Mutating a nanobody against (4S)-4-hydroxy-5-phosphonooxypentane-2,3-dione isomerase

Our target is (4S)-4-hydroxy-5-phosphonooxypentane-2,3-dione isomerase from Alphaproteobacteria.

Here is its sequence: MLIQMVNIKVKEGHAAEFLEAFRINYEGTRSEPGNLRFDVLRDPQDENTFLIYEVFRSAEALEDHRRTEHYKECVRIIDPILAGPRTKVYYNAEMADFL

And here is the starting nanobody, numbered sequentially along the chain: EVQLLESGGGLVQPGGSLRLSCAASGFTVSSYLMSWVRQAPGKGPEWVSGIVGIAGLKYYADSVQGRFTISRDNSKNTLYLQMNSLRAEDTAVYYCARHKHNIVIEGGGPGPIDSRGQGTLVTVSS

Here is the predicted structure of the unmutated complex.
């Protein structure tokens, strides 16, 4: 079980472009047999700040996700509009509804 | 008391292999982002590889990708670095490191180190 919280901030004026890229990535990711959760969340106080709540069955499942065309295309689109580097924070599941 | 003890360094010819070990005590290695960091003579520290979470997600610097493999044995509380196809530029003191937080910055690597060992010297032929 791999739990990854991805913090993303985009440049002002680019939130809609970010969300369209992530709509495609979301649909593709939810079709992956190794994906258990992929929530795209936005800060209610900052329209350009996002949290992606991701759960994969294993480290290998996350590596498989990173090889997909929907992942690669999403990264290609969002990289130029990032306001800073993405940060990833890792947790263990103690109690979760995806178990 | 947190302790990290590296071993397995030595002299090896270019193209050769070494396996480094890091025996950890005072904490559980699988609860932390763990790294190998190296320092060549006269240079600053360079992050080499990391492993994070109970799932054991692995990360590599571009300079070692495909040649080095990080692993751990949780029953022995020990971290490993398998180094293959060694080059002269791999010559350094290699340190086992524990990171303060389980955070990775894309393009920047892991966050601050809160503990490391004394290191083990790897010399690639000459």
């Amino acid at each position: 079980m791999l739990i990854q919280m991805v913090n993303i901030k985009v440049k002002e004026g680019h939130a809609a472009e970010f969300l369209e890229a992530f709509r495609i990535n979301y649909e593709g990711t939810r079709s992956e047999p190794g994906n258990l959760r992929f929530d795209v969340l936005r800060d209610p106080q900052d329209e350009n700040t996002f949290l992606i709540y991701e759960v994969f069955r294993s480290a290998e499942a996350l590596e498989d996700h990173r090889r997909t065309e929907h992942y690669k295309e999403c990264v290609r689109i969002i990289d130029p509009i990032l306001a800073g580097p993405r940060t990833k924070v890792y947790y263990n599941a103690e109690m979760a509804d995806f178990l | 008391e947190v302790q990290l003890l590296e071993s397995g360094g030595g002299l090896v010819q270019p193209g050769g292999s070494l396996r480094l070990s890091c025996a950890a005590s005072g904490f559980t290695v699988s609860s932390y982002l763990m790294s190998w960091v190296r320092q060549a003579p006269g240079k600053g520290p360079e992050w080499v590889s990391g492993i994070v979470g109970i799932a054991g997600l692995k990360y590599y610097a571009d300079s070692v990708q495909g040649r080095f493999t990080i692993s751990r044995d949780n029953s022995k509380n020990t971290l490993y670095l398998q180094m293959n196809s060694l080059r002269a530029e791999d010559t350094a003191v290699y340190y086992c490191a524990r990171h303060k937080h389980n955070i990775v910055i894309e393009g920047g690597g892991p966050g601050p180190i809160d503990s490391r060992g004394q290191g083990t010297l790897v010399t690639v032929s000459s």

Nothing here is measured in a lab: the structures are predicted, and each effect is judged by the score the prediction gives the interface.

Our first candidate makes two mutations in the binder, Y59→K in CDR2 and I105→L in CDR3. The tyrosine rests against target Y90 and hydrogen-bonds to it, while the isoleucine sits on target P85. By the score, the result is far inferior to its parent, the starting design. The binder can no longer be placed with confidence, so we have no contacts to read and cannot blame either mutation alone. We keep the parent.

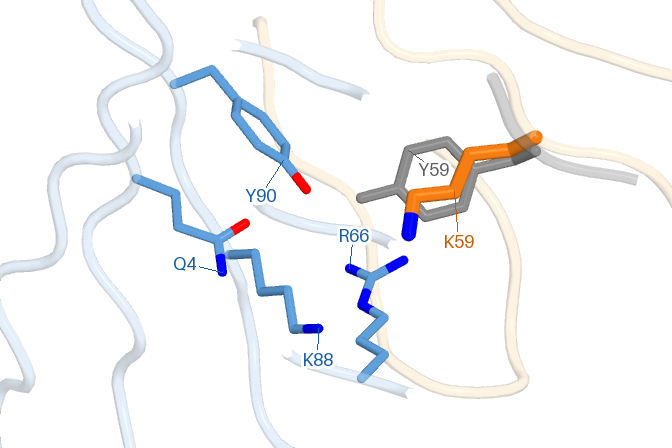
Binder Y59→K is shown with the old side chain gray, the new one orange, and target Q4, R66, K88 and Y90 blue. Throughout, dashed lines are the polar contacts of just the one model drawn; the discussion ignores those that don't recur across predictions.

Next come I54→E and Y59→I, replacing an isoleucine that leans on target N92 and that same tyrosine. This candidate is superior by the score and becomes the parent. E54 only grazes N92, I59 has no lasting contact, and binder N102 now settles against target Y90. The tyrosine's hydrogen bond is evidently dispensable here, but the contacts don't tell us which mutation brings the gain.

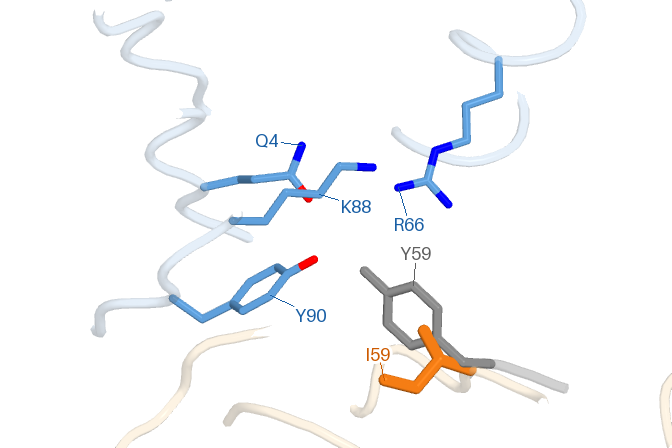
Binder Y59→I appears with target Q4, R66, K88 and Y90.

Now consider E106→D in CDR3. The glutamate lies against target R86, with a salt bridge and a hydrogen bond between their backbones. The score rates the aspartate superior, and we carry it forward. It keeps those interactions and adds a salt bridge to target K88. Being one carbon shorter probably puts the carboxylate where both positive side chains can reach it.

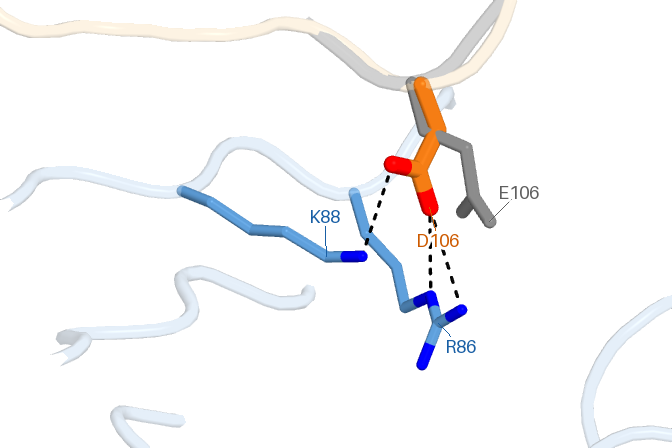
Binder E106→D is drawn with target R86 and K88.

On that parent we try G56→R with I103→F. The glycine just brushes target A59, and the isoleucine rests on target V89. The pair is inferior by the score, so we drop it. R56 finds no steady partner, F103 still meets V89, and binder E54 gains a backbone hydrogen bond to target N92. The loop may miss glycine's flexibility, or the ring may fit less well; we can't separate the two.

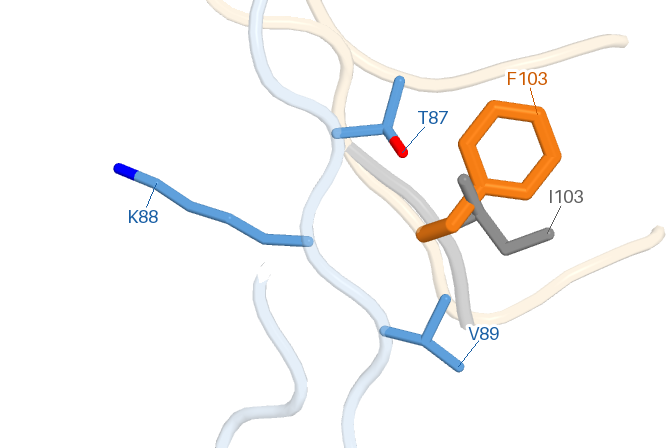
Here is binder I103→F beside target T87, K88 and V89.

What about G53→Y? This CDR2 glycine makes only glancing contact with target N92. The candidate is far inferior by the score, and the parent stays. Yet the tyrosine lies against target Y90, Y91 and N92 and hydrogen-bonds to the backbones of Y90 and Y91, while binder N102 adds a hydrogen bond to the Y90 backbone. Those contacts don't explain the loss. Perhaps the loop needs a shape that glycine adopts more easily.

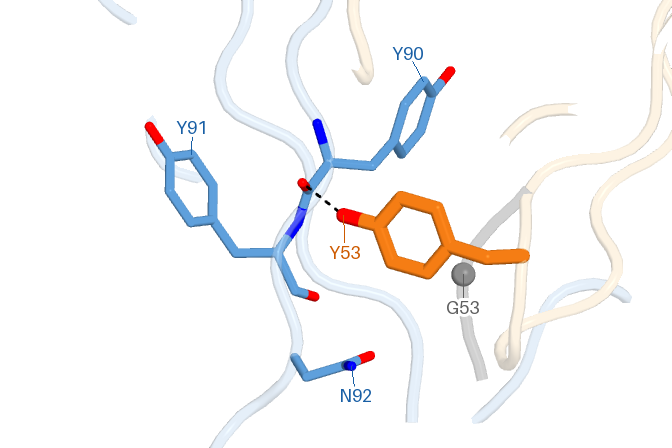
Binder G53→Y is shown with target Y90, Y91 and N92.

With G108→E we change a CDR3 glycine that has no regular contact with the target. This one comes out superior by the score and is our new parent. The glutamate merely skims target P85 and forms no salt bridge. Extra negative charge may suit a region carrying target R86 and K88, but that is an inference.

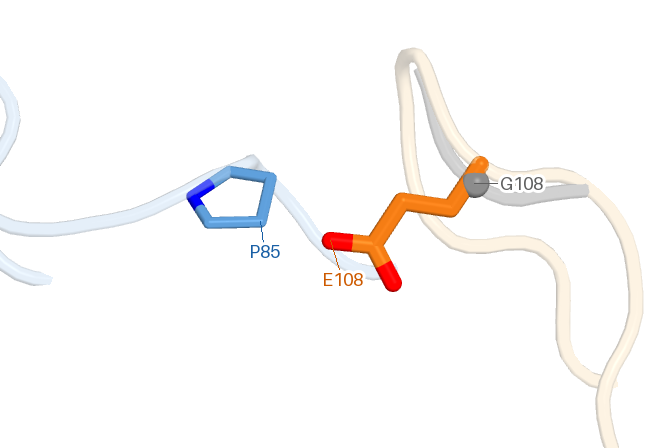
Binder G108→E appears beside target P85.

Now we pair G56→R with L57→F. The glycine grazes target A59, and the leucine nestles among target L2, A59, L62 and Y90, a largely hydrophobic patch where helix meets strands. By the score the candidate is inferior, and we keep neither mutation. Both new residues retain the old partners, while binder E54 gains a backbone hydrogen bond to target N92 and binder I105 reaches target T87. G56→R has now appeared in two inferior pairs, which makes it suspect without isolating its effect.

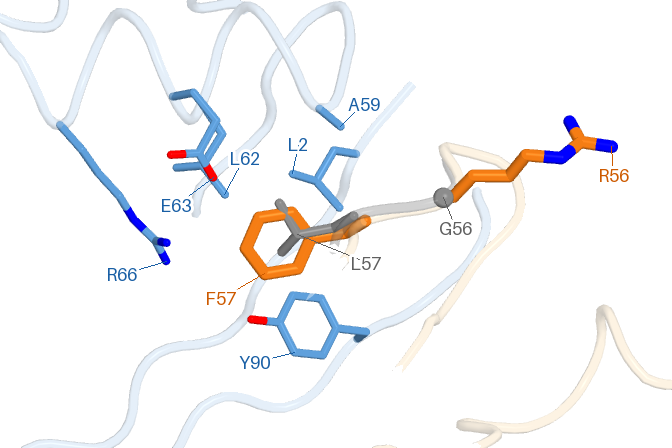
Binder L57→F and G56→R are drawn with target L2, A59, L62, E63, R66 and Y90.

Take D106→S, at the aspartate that bridges target R86 and K88. Serine proves far inferior by the score, so the aspartate stays. The serine still lies against R86, keeps the backbone pairing and even adds a hydrogen bond to that backbone, but the salt bridges are gone. A neutral hydrogen bond seems a poor substitute for charge here.

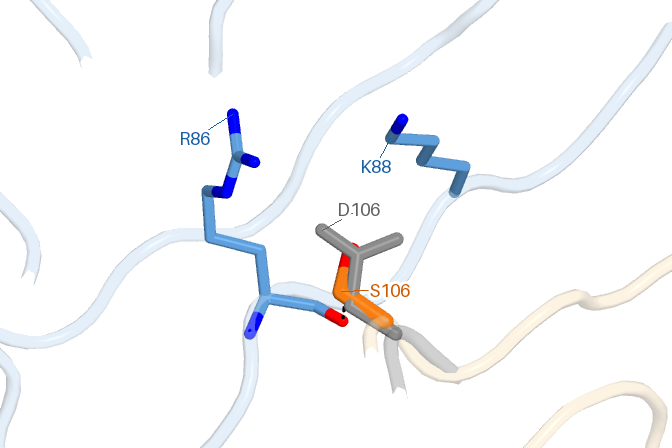
Here is binder D106→S with target R86 and K88.

The mutation N102→V replaces a CDR3 asparagine that rests on target Y90 and pairs with it backbone to backbone. The score puts this candidate down as far inferior, and we set it aside. Valine preserves both interactions, so the contacts offer no explanation. Its branched, nonpolar side chain may suit the local loop shape less well.

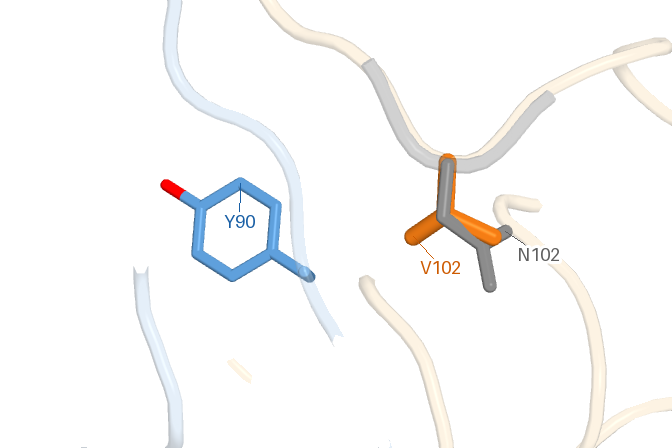
Binder N102→V is shown against target Y90.

Back in CDR2, E54→N changes the glutamate that hardly reaches target N92. Candidate and parent are about level by the score, and we stay with glutamate. The asparagine does hydrogen-bond to N92, to no clear benefit. This suggests that negative charge is not essential at binder position 54.

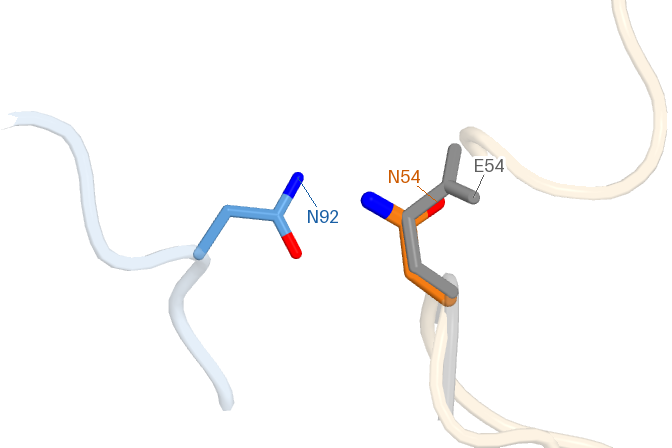
Binder E54→N appears with target N92.

Next door, A55→W replaces an alanine tucked against target L2. Tryptophan is far inferior by the score and is not kept. It spreads across target L2, Y90, Y91 and N92 and hydrogen-bonds to the backbone of target M1. As at position 53, touching more of the target is no guarantee of a gain. Making room for the ring may disturb how CDR2 sits.

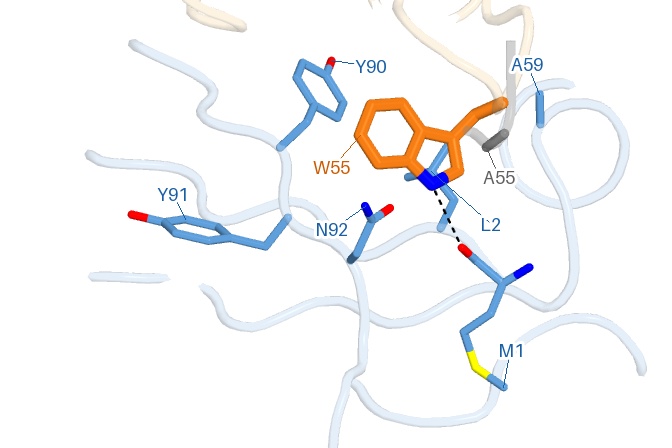
Binder A55→W is drawn among target M1, L2, A59, Y90, Y91 and N92.

Suppose we combine A55→L and D106→Y, changing the alanine on target L2 and the aspartate that engages target R86 and K88. We get a candidate far inferior by the score, and the parent stands. No reliable arrangement of the complex emerges. Added bulk at 55 and lost charge at 106 both echo earlier losses, though their shares here are unknown.

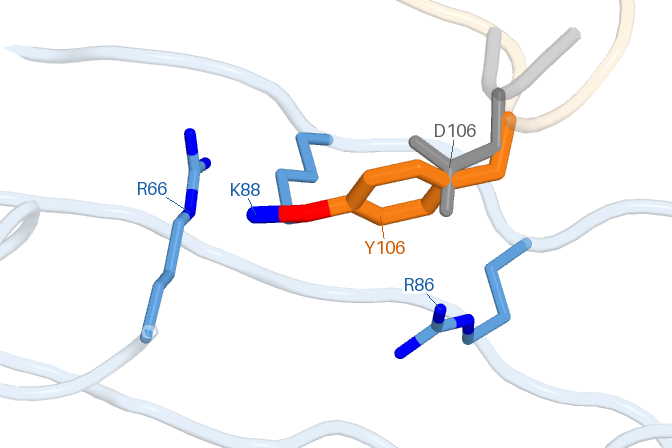
Here is binder D106→Y with target R66, R86 and K88.

We turn to L57→K, at the leucine lying among target L2, A59, L62 and Y90. The lysine is inferior by the score, so leucine remains. K57 holds on to L2, L62 and Y90 and hydrogen-bonds to Y90, but it loses A59 and brings its charge close to target R66 and K88. Repulsion and a poorer hydrophobic fit probably outweigh the new bond.

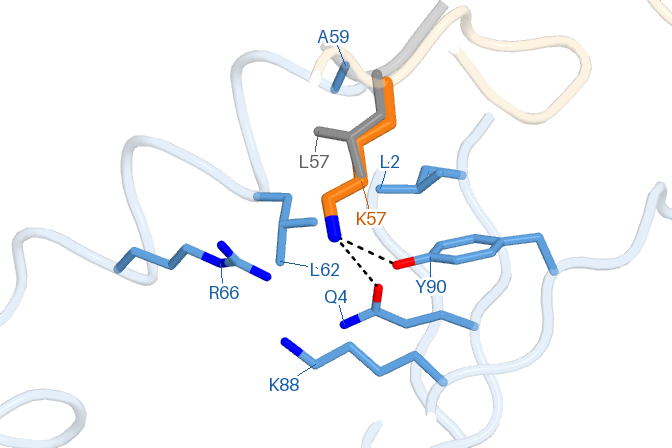
Binder L57→K is shown with target L2, Q4, A59, L62, R66, K88 and Y90.

Another candidate joins N102→F with D106→T. The asparagine pairs with the backbone of target Y90, and the aspartate bridges target R86 and K88. By the score this is far inferior, and we discard it. F102 keeps the asparagine's contacts, while T106 behaves like the serine, adding a hydrogen bond to the R86 backbone and losing the salt bridges. Either mutation could be responsible, since both positions have proved sensitive on their own.

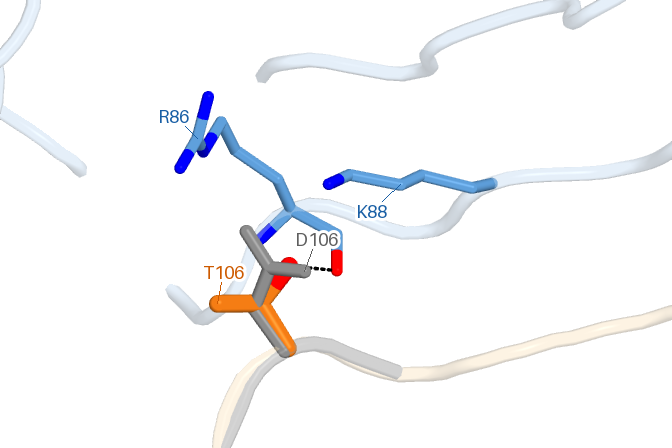
Binder D106→T appears beside target R86 and K88.

Then there is L57→V, again at the leucine touching target L2, A59, L62 and Y90. The score finds valine inferior, leaving the parent in place. It still meets L2 and Y90 on the strands but loses A59 and L62 on the helix. It seems too short to span the patch.

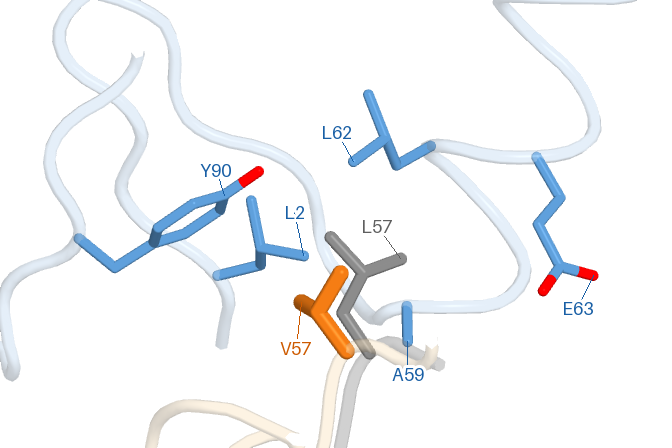
Binder L57→V is drawn with target L2, A59, L62, E63 and Y90.

Now take A55→Y with I103→L, where the old residues rest on target L2 and V89 respectively. This pair is inferior by the score and is not adopted. Y55 touches target M1 as well as L2, L103 stays on V89, and binder I105 picks up target T87. Bulk at 55 is again a plausible cause, although the mutation at 103 is never tested alone.

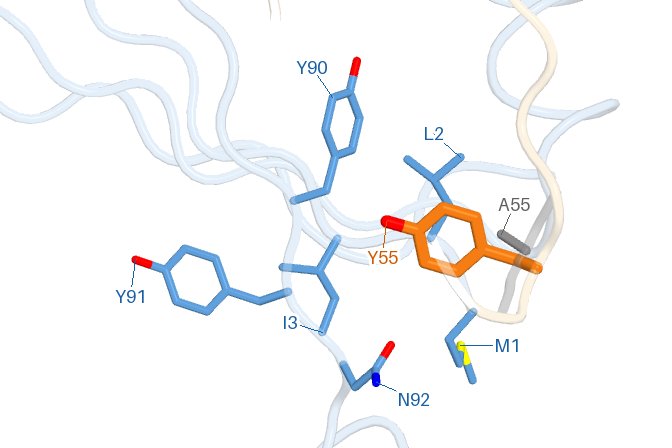
Here is binder A55→Y with target M1, L2, I3, Y90, Y91 and N92.

So the best design overall carries I54→E, Y59→I, E106→D and G108→E. It is far superior to the start by the score, and its interface is predicted with confidence.

Its sequence is: EVQLLESGGGLVQPGGSLRLSCAASGFTVSSYLMSWVRQAPGKGPEWVSGIVGEAGLKIYADSVQGRFTISRDNSKNTLYLQMNSLRAEDTAVYYCARHKHNIVIDGEGPGPIDSRGQGTLVTVSS

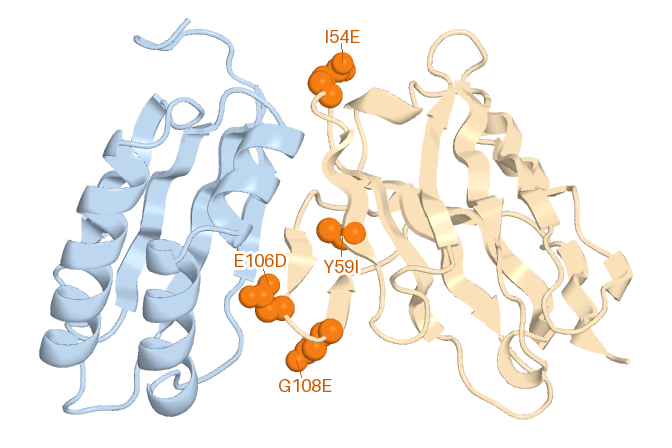
The whole final complex is shown with the target pale blue, the binder pale orange, and the side chains that differ from the start as orange spheres.

What, then, does this target want? The predictions favor a CDR3 running alongside the target's chain, with binder N102, V104 and D106 hydrogen-bonded backbone to backbone with target Y90, K88 and R86. Between them, the hydrophobic binder residues I103 and I105 cover target V89 and P85. Asparagine is preferred to valine at 102. At 106 the preference is for an acid, especially aspartate, which reaches both R86 and K88, and glutamate is favored over glycine at 108.

In CDR2, the favored design keeps V52 on target Y90, glycine at 53, a small alanine at 55 against target L2, and a leucine at 57 spanning the hydrophobic patch. Glycine at 56 is the cautious choice, while 54 accepts glutamate or asparagine. For predicted binding, avoid bulky side chains at 53 and 55, a shorter or positively charged one at 57, and any loss of the negative charge at 106.